# Nitroreductase minibinder: reading the interface mutation by mutation

## The target and its site

The target is an oxygen-insensitive NAD(P)H nitroreductase from Succinivibrionaceae, a member of a family that uses NAD(P)H to reduce nitro compounds. The binder is a 94-residue minibinder. Nothing here is measured in a lab: the structures are modelled, and each effect is called from how a structure prediction model rates the interface.

Target sequence: MDFLELMQNRYTTKHYDESKKVSSEDFNTILEALRLTPSSVNLQPWKFFVAGDEKSKDKMRPCIMNFNVPRYDAATQALFICSYKKVDEAYFAKVLQKEEADGRIPDENIKAAQDQSRHKFTNMHTDHMAHWTGKQSYMALATAMYAAASLGIDTTALEGVDFEKADELLGIKDSNLTCQVVLIFGYRSKDDSNVMEIRPKSRLSMDELVTFL

Starting binder: GSSLGSEDSFFDFRDTGVSPAEAMAEVLEVAQRAREELEELADDPRSPDYQLIRERYDHMMRAALAEAGELPPPGEEISDDEAERRVERAIARL

Co-folded model of the target and the binder:
Amino acid sequence: MDFLELMQNRYTTKHYDESKKVSSEDFNTILEALRLTPSSVNLQPWKFFVAGDEKSKDKMRPCIMNFNVPRYDAATQALFICSYKKVDEAYFAKVLQKEEADGRIPDENIKAAQDQSRHKFTNMHTDHMAHWTGKQSYMALATAMYAAASLGIDTTALEGVDFEKADELLGIKDSNLTCQVVLIFGYRSKDDSNVMEIRPKSRLSMDELVTFL
Amino acid sequence: GSSLGSEDSFFDFRDTGVSPAEAMAEVLEVAQRAREELEELADDPRSPDYQLIRERYDHMMRAALAEAGELPPPGEEISDDEAERRVERAIARL
């Protein structure tokens, strides 16, 4: 599907058809796209938790505000998008080691320069780390939404979540991570209240949003 | 926020199967628990943990205030106590 057409046709689904499940194969395709999301200094300052079966969705349900529970329950997977509130030396080393293993770092001088640059531009955000890495994780949110749409899979981003409870249930409350947003995946109900025939998409005009300099 | 016809809202009370009053009450309850944690961290309001929880509290309260039609005019601040009172009064009216 052409990307513009995909953007024109997707919308925020409010009601899912519980009888239709997003396949593991399609979901794994979405996860690969998610893994390839770009980030500042290639920090990749995120962690993704998937509740993709009834048991894991039951575990996480207590953090979903009650007004979101019906759509959460009817969706196939819930993706808990987390970012770093603190970045430590072990994490920097992990990223650098992976880049070297993948052939991105051709020599030791570039390795040292890359490491120094990543430290500098990450640590300038130490007093607002979760805010900065949270911005990065919303690029991952968008990537997952559009990857799903490319497979004809519907999504809903949820901020109506008790994120303190989410961090407790994920076991990350005392860690360097915190949950920033939840994305649920499924296929729209035929009677979804937000279908574009009833609720056409509305965006500000091109002239309002874009100025050519 | 979520009270308008924006179909892409991430914090949306519409089409939920619960009343606006029930949704606002739940948001207020979660926000109040976050506020208790802010009070425990109040000795260091510049800490990353304080700033994170403060941002979450503010986001929840602004969503509830928007649904209630009680957002302060742009550029005006209200205390956390006043924000919660406005939401509580709106819930009682519904």
């Amino acid at each position: 599907m052409d990307f513009l057409e995909l953007m024109q046709n997707r919308y925020t689904t409010k009601h899912y058809d519980e009888s239709k499940k997003v396949s593991s194969e399609d979901f794994n395709t979405i996860l690969e796209a998610l893994r390839l999301t770009p980030s500042s200094v290639n920090l990749q300052p995120w962690k993704f938790f998937v509740a993709g079966d009834e048991k894991s969705k039951d575990k996480m349900r207590p953090c979903i505000m009650n007004f979101n529970v019906p759509r959460y329950d009817a969706a196939t997977q819930a993706l808990f998008i987390c970012s770093y509130k603190k970045v430590d030396e072990a994490y920097f080393a992990k990223v650098l080691q992976k880049e070297e293993a993948d052939g991105r770092i051709p020599d030791e001088n570039i390795k040292a320069a890359q490491d120094q640059s990543r430290h500098k531009f990450t640590n300038m955000h130490t007093d607002h780390m979760a805010h900065w890495t949270g911005k990065q994780s919303y690029m991952a949110l968008a990537t997952a939404m559009y990857a799903a749409a490319s497979l004809g899979i519907d999504t809903t981003a949820l901020e109506g979540v008790d994120f303190e409870k989410a961090d407790e249930l994920l076991g990350i409350k005392d860690s360097n991570l915190t949950c920033q947003v939840v994305l649920i995946f499924g296929y729209r109900s035929k009677d979804d209240s937000n279908v574009m025939e009833i609720r056409p998409k509305s965006r500000l005009s091109m002239d309002e949003l874009v100025t050519f300099l | 926020g979520s009270s308008l016809g924006s179909e892409d809202s991430f914090f949306d009370f519409r089409d939920t199967g619960v009343s606006p009053a029930e949704a606002m009450a739940e948001v207020l309850e979660v926000a109040q628990r976050a506020r208790e944690e802010l009070e425990e961290l109040a000795d260091d309001p510049r800490s990353p943990d304080y700033q994170l929880i403060r941002e979450r509290y503010d986001h929840m309260m602004r969503a509830a205030l928007a649904e209630a039609g009680e957002l302060p005019p742009p550029g005006e601040e209200i205390s956390d106590d006043e924000a919660e009172r406005r939401v509580e009064r709106a819930i009682a009216r519904l």

The site on the target mixes three kinds of surface. Met65, Phe67, Tyr138, Leu141 and Phe163 offer greasy or aromatic contact; Lys14, Lys85, Arg199 and Arg203 are basic; Glu159, Asp162, Glu164 and Asp167 are acidic.

The starting binder meets it with an N-terminal loop and two helices. In the loop, Phe10 packs among the target's Tyr138, Leu141, Met145, Ala157 and Glu159, while Phe11 covers Met65, Phe67, Glu159 and Gly160. On helix 2, Arg56 packs on Phe163, forms salt bridges with Glu164 and Asp167, and hydrogen-bonds to Thr178 and the backbone of Cys179.

Each variant below is compared with the running best, which at first is the starting binder.

## Thr16Ser/Arg46Asp/Gln51Leu

Q: Two loop positions and one on helix 2 change. Is Thr16Ser/Arg46Asp/Gln51Leu an upgrade?

A: No, more of a sidegrade, by prediction; the running best stays. Ser16 still packs on the target's Phe67, as Thr16 does. Positions 46 and 51 make only marginal contact near Asp127 before and after. With so little altered, a similar rating is unsurprising.

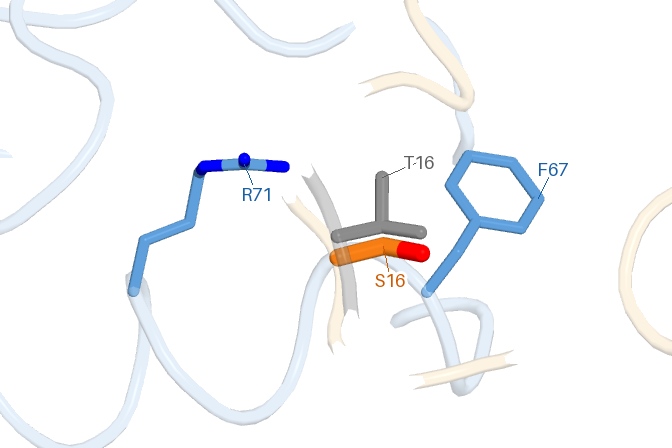
Close-up of Thr16Ser, with the old side chain gray, the new one orange and the target's Phe67 and Arg71 blue. Here and below, any dashes link polar atoms that lie close in one sampled model; the text follows the consensus of the predictions, so the two can differ.

## Glu7Asp/Glu26Gln

Q: Rate Glu7Asp, in the loop, with Glu26Gln, on helix 1, as positive, negative or null for affinity.

A: Positive, most likely, and this variant becomes the running best. Asp7 keeps the salt bridge with the target's Arg199, gives up packing on Asn194 and gains a backbone hydrogen bond to Lys14. Gln26 keeps its packing on Met65 and Asn66 and its hydrogen bond to the Asn66 backbone. Both swaps probably suit the site because the key polar contacts survive, but the gain can't be assigned to either one.

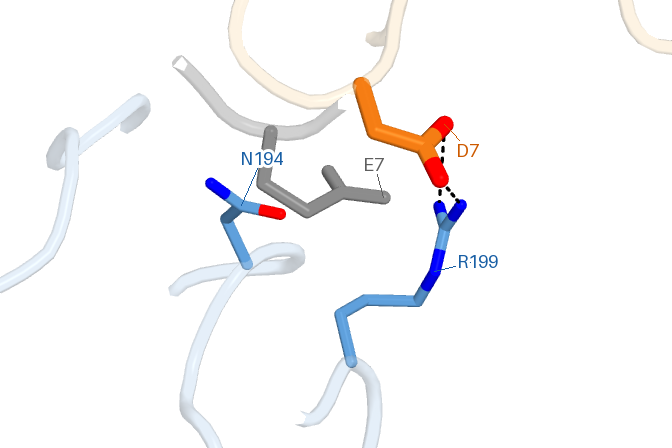
Close-up of Glu7Asp beside the target's Asn194 and Arg199.

## Phe11Arg/Arg14Pro/Asp49Ser

Q: Two loop residues and helix 2's Asp49 change. Compare the Phe11Arg/Arg14Pro/Asp49Ser variant with the running best: which binds the target more tightly?

A: The running best does, according to the model. Phe11's packing on Met65, Phe67, Glu159 and Gly160 disappears, and Arg11 merely grazes Lys14. Position 14 loses its backbone hydrogen bond to Arg71, and position 49 its salt bridge with Lys85. The whole pose shifts too. A charged side chain probably replaces an aromatic one poorly here, though the three mutations share the blame.

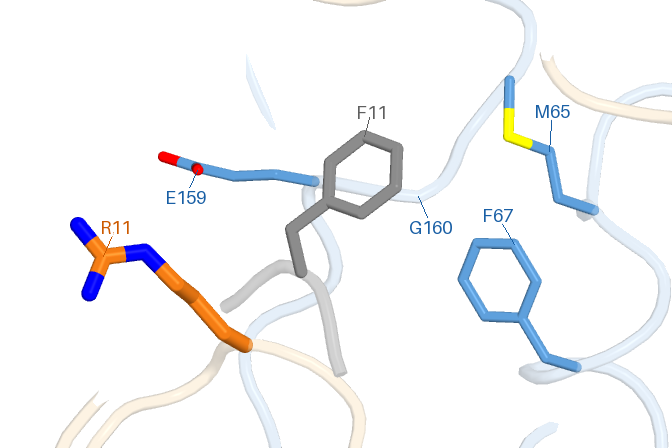
Close-up of Phe11Arg with the target's Met65, Phe67, Glu159 and Gly160.

## Pro48Glu/Arg56Tyr

Q: Both positions are on helix 2. Is Pro48Glu/Arg56Tyr an upgrade?

A: No, a large downgrade is predicted, so the running best is unchanged. Glu48 actually gains contacts, packing on His128, Met129 and Ala130 and hydrogen-bonding to the backbone there. Tyr56 still packs on Phe163 and finds the Val161 backbone, but the salt bridges with Glu164 and Asp167 are gone. A neutral tyrosine cannot pair with those acids, which may outweigh what Glu48 adds.

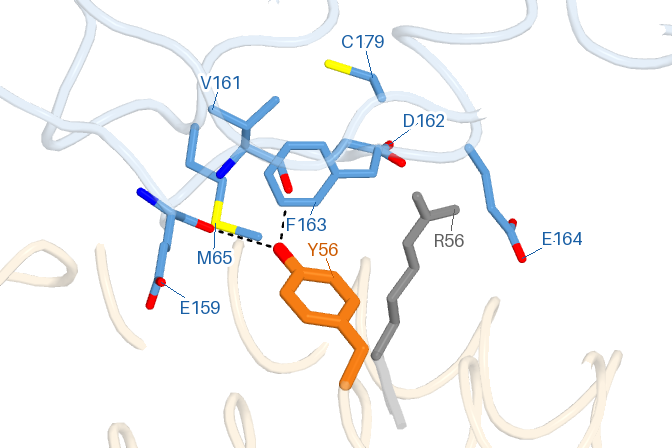
Close-up of Arg56Tyr with the target's Met65, Glu159, Val161, Asp162, Phe163, Glu164 and Cys179.

## Glu22Pro/Val27Phe/Asp49Gln

Q: Rate Glu22Pro and Val27Phe, on helix 1, with Asp49Gln, on helix 2, as positive, negative or null for affinity.

A: Negative, most likely, and strongly so; the variant is dropped. Position 22 loses its backbone hydrogen bond to the target's Asn66. Phe27 keeps Phe67 and adds Met65. Gln49 still hydrogen-bonds to Lys85 but, being neutral, can't keep the salt bridge. Asp7 trades Arg199 for Arg203. These modest changes don't fully explain so large a predicted loss.

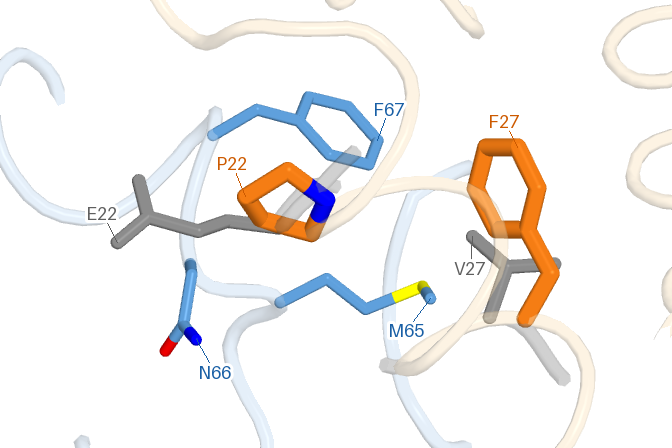
Close-up of Val27Phe and Glu22Pro near the target's Met65, Asn66 and Phe67.

## Phe10Thr/Arg56Leu

Q: One loop aromatic and one helix 2 arginine change. Compare the Phe10Thr/Arg56Leu variant with the running best: which binds the target more tightly?

A: The running best does, by a wide predicted margin. The model can't place this variant reliably, so its new contacts can't be read. What is at stake is clear: Phe10's packing around Tyr138 and Leu141, and Arg56's salt bridges and hydrogen bonds. Threonine is smaller and leucine uncharged, so neither is likely to stand in.

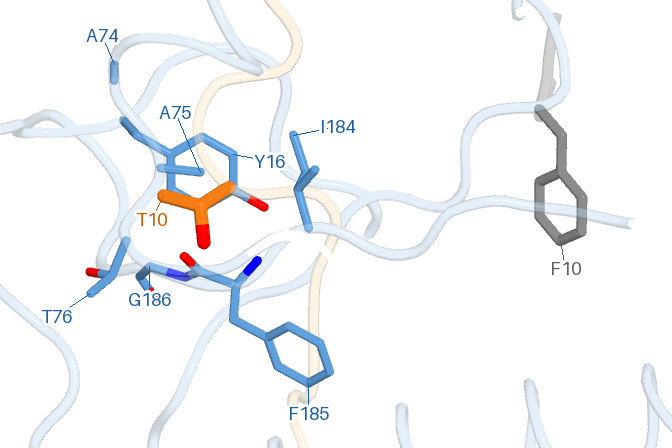
Close-up of Phe10Thr, the variant laid onto the earlier design's pose, with the target's Tyr16, Ala74, Ala75, Thr76, Ile184, Phe185 and Gly186.

## Leu4Gln/Glu36Arg/Pro48Ala

Q: The mutations fall in the loop, on helix 1 and on helix 2. Is Leu4Gln/Glu36Arg/Pro48Ala an upgrade?

A: Yes, a predicted upgrade, and it is carried forward as the running best. Yet positions 4 and 36 have no lasting contact with the target before or after, and position 48 stays at the margin near Thr126 and Asp127. Elsewhere, His59 gains packing on Glu159 while Ile53 loses Glu164. The contacts don't explain the improvement.

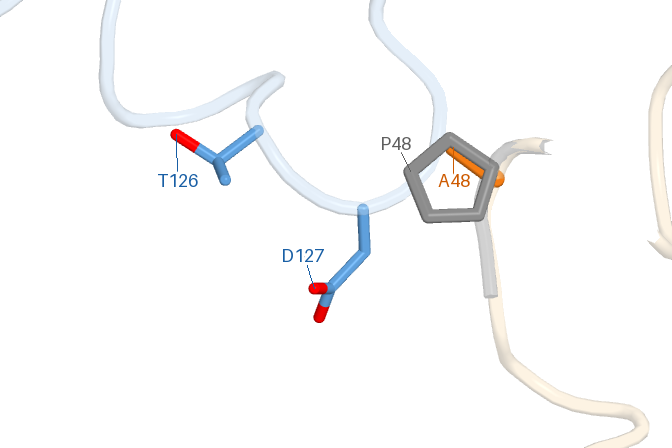
Close-up of Pro48Ala near the target's Thr126 and Asp127.

## Phe11Glu/Arg46Met/Arg56Met

Q: Rate Phe11Glu and Arg46Met, in loops, with Arg56Met, on helix 2, as positive, negative or null for affinity.

A: Negative, most likely, and by a large amount, so nothing is carried forward. No dependable pose emerges. In the running best, Phe11 packs across Met65 and Phe67, and Arg56 hydrogen-bonds to Thr178 and the Cys179 backbone; Arg46 contributes little. A charged glutamate probably suits the greasy patch badly, and methionine can't replace arginine's hydrogen bonds.

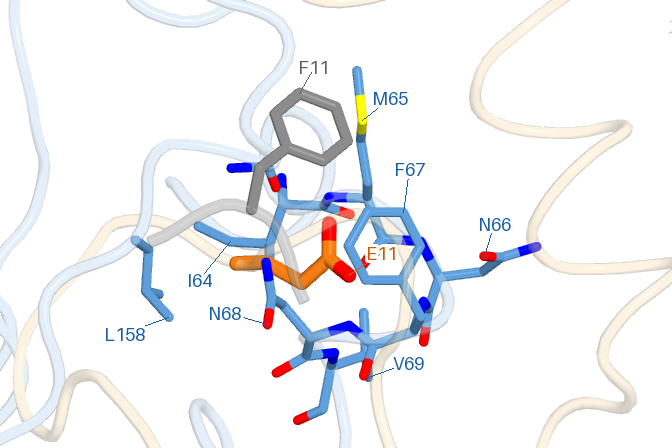
Close-up of Phe11Glu, the variant laid onto the earlier design's pose, with the target's Ile64, Met65, Asn66, Phe67, Asn68, Val69, Leu158 and Gly160.

## Asp8Asn/Arg56Leu

Q: A loop acid and the helix 2 arginine change. Compare the Asp8Asn/Arg56Leu variant with the running best: which binds the target more tightly?

A: The running best, and the predicted gap is large. Again the variant has no trustworthy pose. Before the change, Asp8 forms a salt bridge with Arg203 and a hydrogen bond to Thr12, while Arg56 packs on Phe163 and hydrogen-bonds nearby. Asparagine lacks the charge and leucine the polarity for those roles, a likely but unseparated pair of causes.

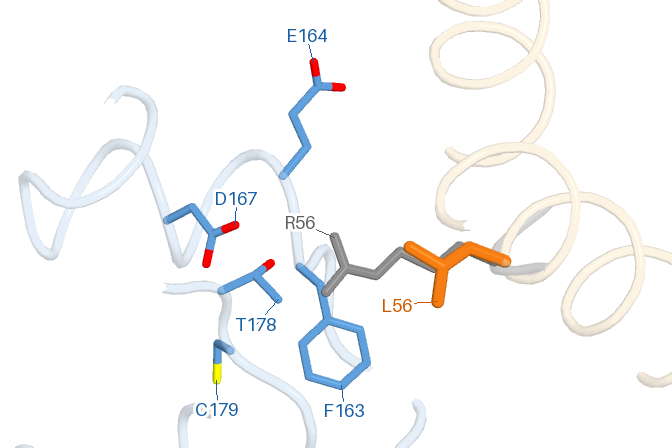
Close-up of Arg56Leu, the variant laid onto the earlier design's pose, with the target's Phe163, Glu164, Asp167, Thr178 and Cys179.

## Asp15Gly/Thr16Ser/Gln26Glu

Q: Two neighbouring loop residues change, and helix 1's position 26 returns to glutamate. Is Asp15Gly/Thr16Ser/Gln26Glu an upgrade?

A: No, a downgrade, the model expects; the running best holds. Gly15 has no side chain to hydrogen-bond to Ser193, and its backbone bond moves from Arg71 to His15. Ser16 keeps Phe67 and adds Pro70. Glu26 keeps every contact Gln26 makes. The loss at position 15 is the most visible candidate, but the mutations aren't separated.

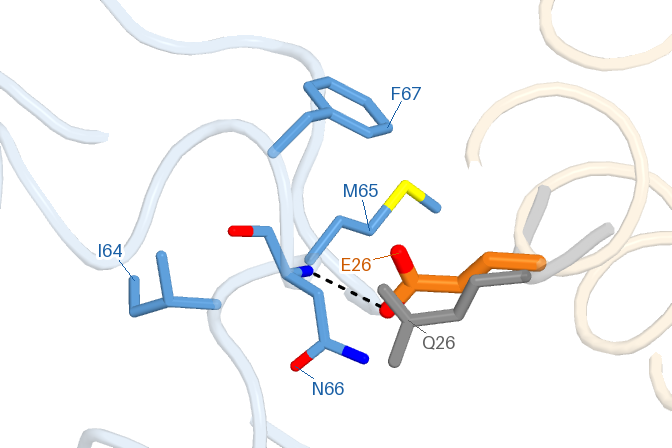
Close-up of Gln26Glu with the target's Ile64, Met65, Asn66 and Phe67.

## Phe10Trp/Phe11Leu/Phe13Leu

Q: Rate Phe10Trp/Phe11Leu/Phe13Leu, all in the loop, as positive, negative or null for affinity.

A: Negative, most likely, so the variant is set aside. Trp10 leaves Tyr138, Leu141 and Ala157 and settles over Met65, Phe67, Glu159 and Gly160, the ground Phe11 held. Leu11 keeps only Phe67, and Leu13 packs there too. Backbone hydrogen bonds from positions 7, 10 and 14 vanish. Tryptophan's extra bulk may not fit where Phe10 sits.

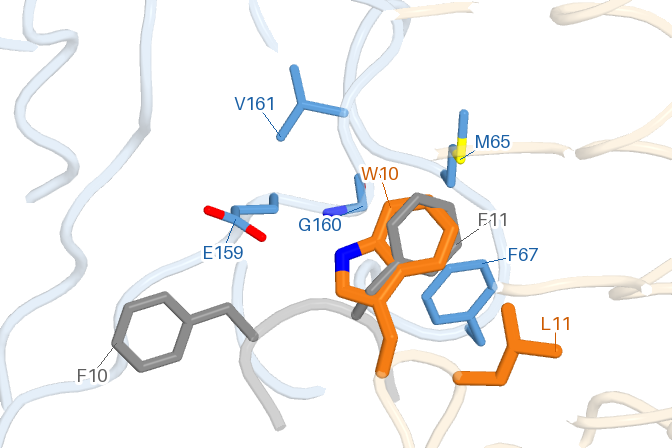
Close-up of Phe10Trp and Phe11Leu, the old binder laid onto the new pose, with the target's Met65, Phe67, Glu159, Gly160 and Val161.

## Phe11Met/Arg14Glu/Arg56Tyr

Q: Two loop residues and helix 2's Arg56 change. Compare the Phe11Met/Arg14Glu/Arg56Tyr variant with the running best: which binds the target more tightly?

A: The running best does, with a large difference predicted. The model offers no pose worth reading. Arg14 sits near the target's like-charged Arg199, so glutamate might look attractive, but any benefit is not enough to rescue the variant. Losing Phe11's aromatic ring and Arg56's positive charge together is the likelier problem.

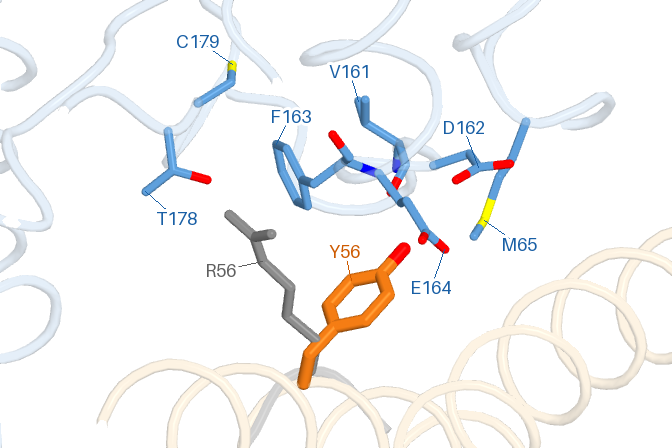
Close-up of Arg56Tyr, the variant laid onto the earlier design's pose, with the target's Met65, Val161, Asp162, Phe163, Glu164, Thr178 and Cys179.

## Phe13Val/Val30Ala/Leu52Val

Q: Three apolar side chains, in the loop, helix 1 and helix 2, are trimmed. Is Phe13Val/Val30Ala/Leu52Val an upgrade?

A: No, a downgrade, by prediction, and the running best remains. Ala30 still touches Asp162 but no longer reaches Met65, as fits its smaller size. Val13 stays marginal at Phe67, and Val52 keeps Thr178. Farther off, Phe10 drifts from Tyr138 and Leu141 towards Phe67 and Gly160, and Asp8 loses its salt bridge with Arg203.

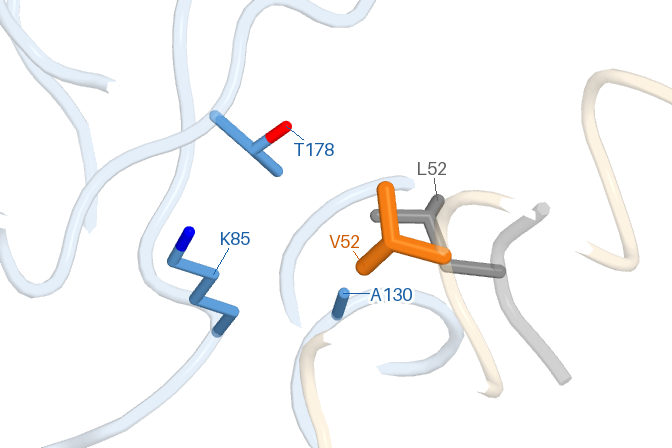
Close-up of Leu52Val with the target's Lys85, Ala130 and Thr178.

## Phe10Gln/Glu37Pro/Leu52Phe

Q: Rate Phe10Gln, in the loop, Glu37Pro, on helix 1, and Leu52Phe, on helix 2, as positive, negative or null for affinity.

A: Negative, most likely, and heavily so; the variant goes no further. Gln10 hydrogen-bonds to the backbone of Ala157 and Leu158 but abandons Tyr138 and Leu141. Pro37 touches nothing, and Phe52 adds Ala130 to Thr178. Backbone hydrogen bonds from positions 7, 14 and 15 also go. Polar glutamine probably makes a poor substitute for an aromatic ring here.

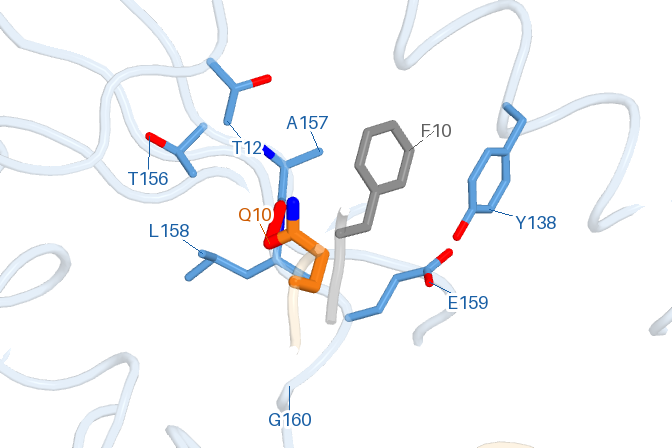
Close-up of Phe10Gln with the target's Thr12, Tyr138, Thr156, Ala157, Leu158, Glu159 and Gly160.

## Thr16Ser/Glu37Arg/Leu52Ile

Q: The mutations sit in the loop, on helix 1 and on helix 2. Compare the Thr16Ser/Glu37Arg/Leu52Ile variant with the running best: which binds the target more tightly?

A: The Thr16Ser/Glu37Arg/Leu52Ile variant, the model predicts, and it becomes the running best. Ser16 keeps Phe67. Ile52 packs on Lys85 and Ala130 as well as Thr178. Arg37 leaves Glu37's like-charge clash with Glu164 but now lies near Lys173. Asp49 regains its salt bridge with Lys85, and Gln51 hydrogen-bonds to the Asp127 backbone. Fuller apolar contact at position 52 may help, but the mutations arrive together.

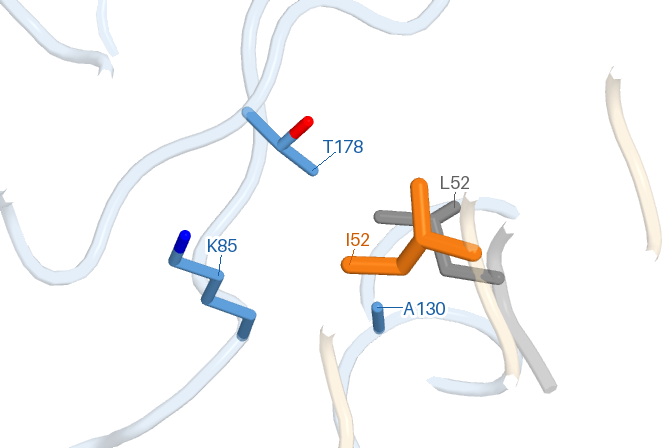
Close-up of Leu52Ile with the target's Lys85, Ala130 and Thr178.

## Asp7Tyr/Arg14Tyr

Q: Both mutations place tyrosine in the loop. Is Asp7Tyr/Arg14Tyr an upgrade?

A: No, a downgrade is predicted, and the running best stands. Tyr7 loses the backbone hydrogen bond to Lys14 and settles on nothing. Tyr14 keeps its backbone bond to Arg71. Phe10 loses Met145. Tyrosine also removes a negative charge from a basic neighbourhood, a plausible part of the cost.

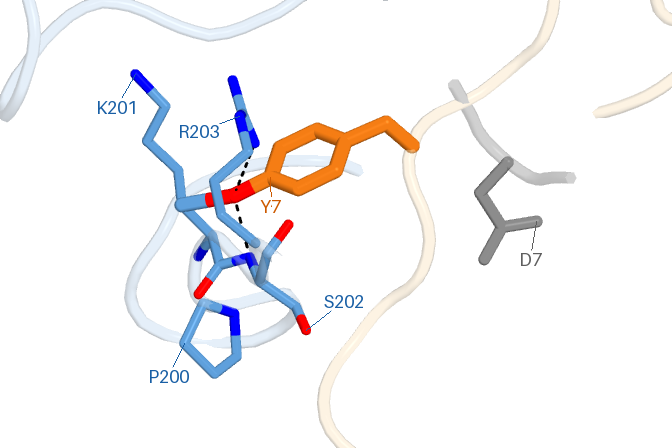
Close-up of Asp7Tyr, the old binder laid onto the new pose, with the target's Pro200, Lys201, Ser202 and Arg203.

## The overall best

The overall best is the Thr16Ser/Glu37Arg/Leu52Ile variant, which also carries Leu4Gln, Glu7Asp, Glu26Gln, Glu36Arg and Pro48Ala. It is predicted to be far better than the starting binder, with a confidently modelled interface.

Final binder: GSSQGSDDSFFDFRDSGVSPAEAMAQVLEVAQRARRRLEELADDPRSADYQIIRERYDHMMRAALAEAGELPPPGEEISDDEAERRVERAIARL

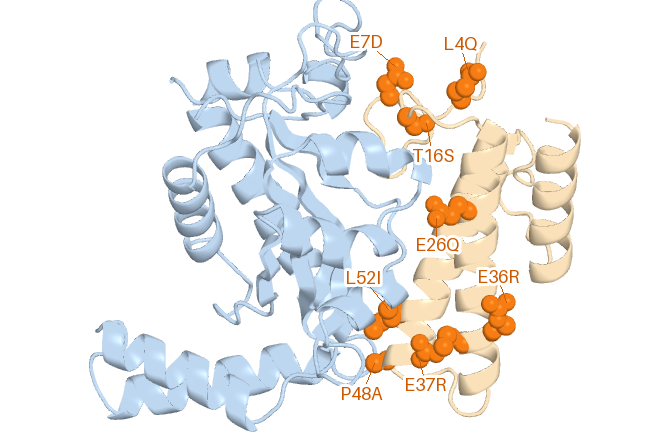
The whole final complex, target pale blue and binder pale orange, with the side chains that differ from the start as orange spheres.

## What this target wants from a binder

The predictions favor keeping three binder residues. Position 10 wants phenylalanine against Tyr138, Leu141 and Ala157: threonine, glutamine and tryptophan all appear in losing variants. Position 11 also wants phenylalanine, over Met65 and Phe67, since arginine, glutamate, leucine and methionine fare no better. Position 56 wants arginine, which can both pack on Phe163 and serve the polar, acidic surroundings; every variant with tyrosine, leucine or methionine there is predicted far worse. None of these mutations is tested alone, so the patterns are strong hints rather than proof.

Around that core, acids suit the basic spots: aspartate at 7 and 8 near Lys14, Arg199 and Arg203, and at 49 facing Lys85. Position 15 seems to want aspartate for Ser193. Position 52 favors a mid-sized apolar side chain, with isoleucine in the best design. Position 16 tolerates serine, and position 26 makes the same contacts as glutamine or glutamate.

What to avoid, on these predictions, is charge on the greasy patch, lost charge at position 56, and trust in contact gains alone: Glu48 and Gln10 both find new hydrogen bonds in variants that fall far behind.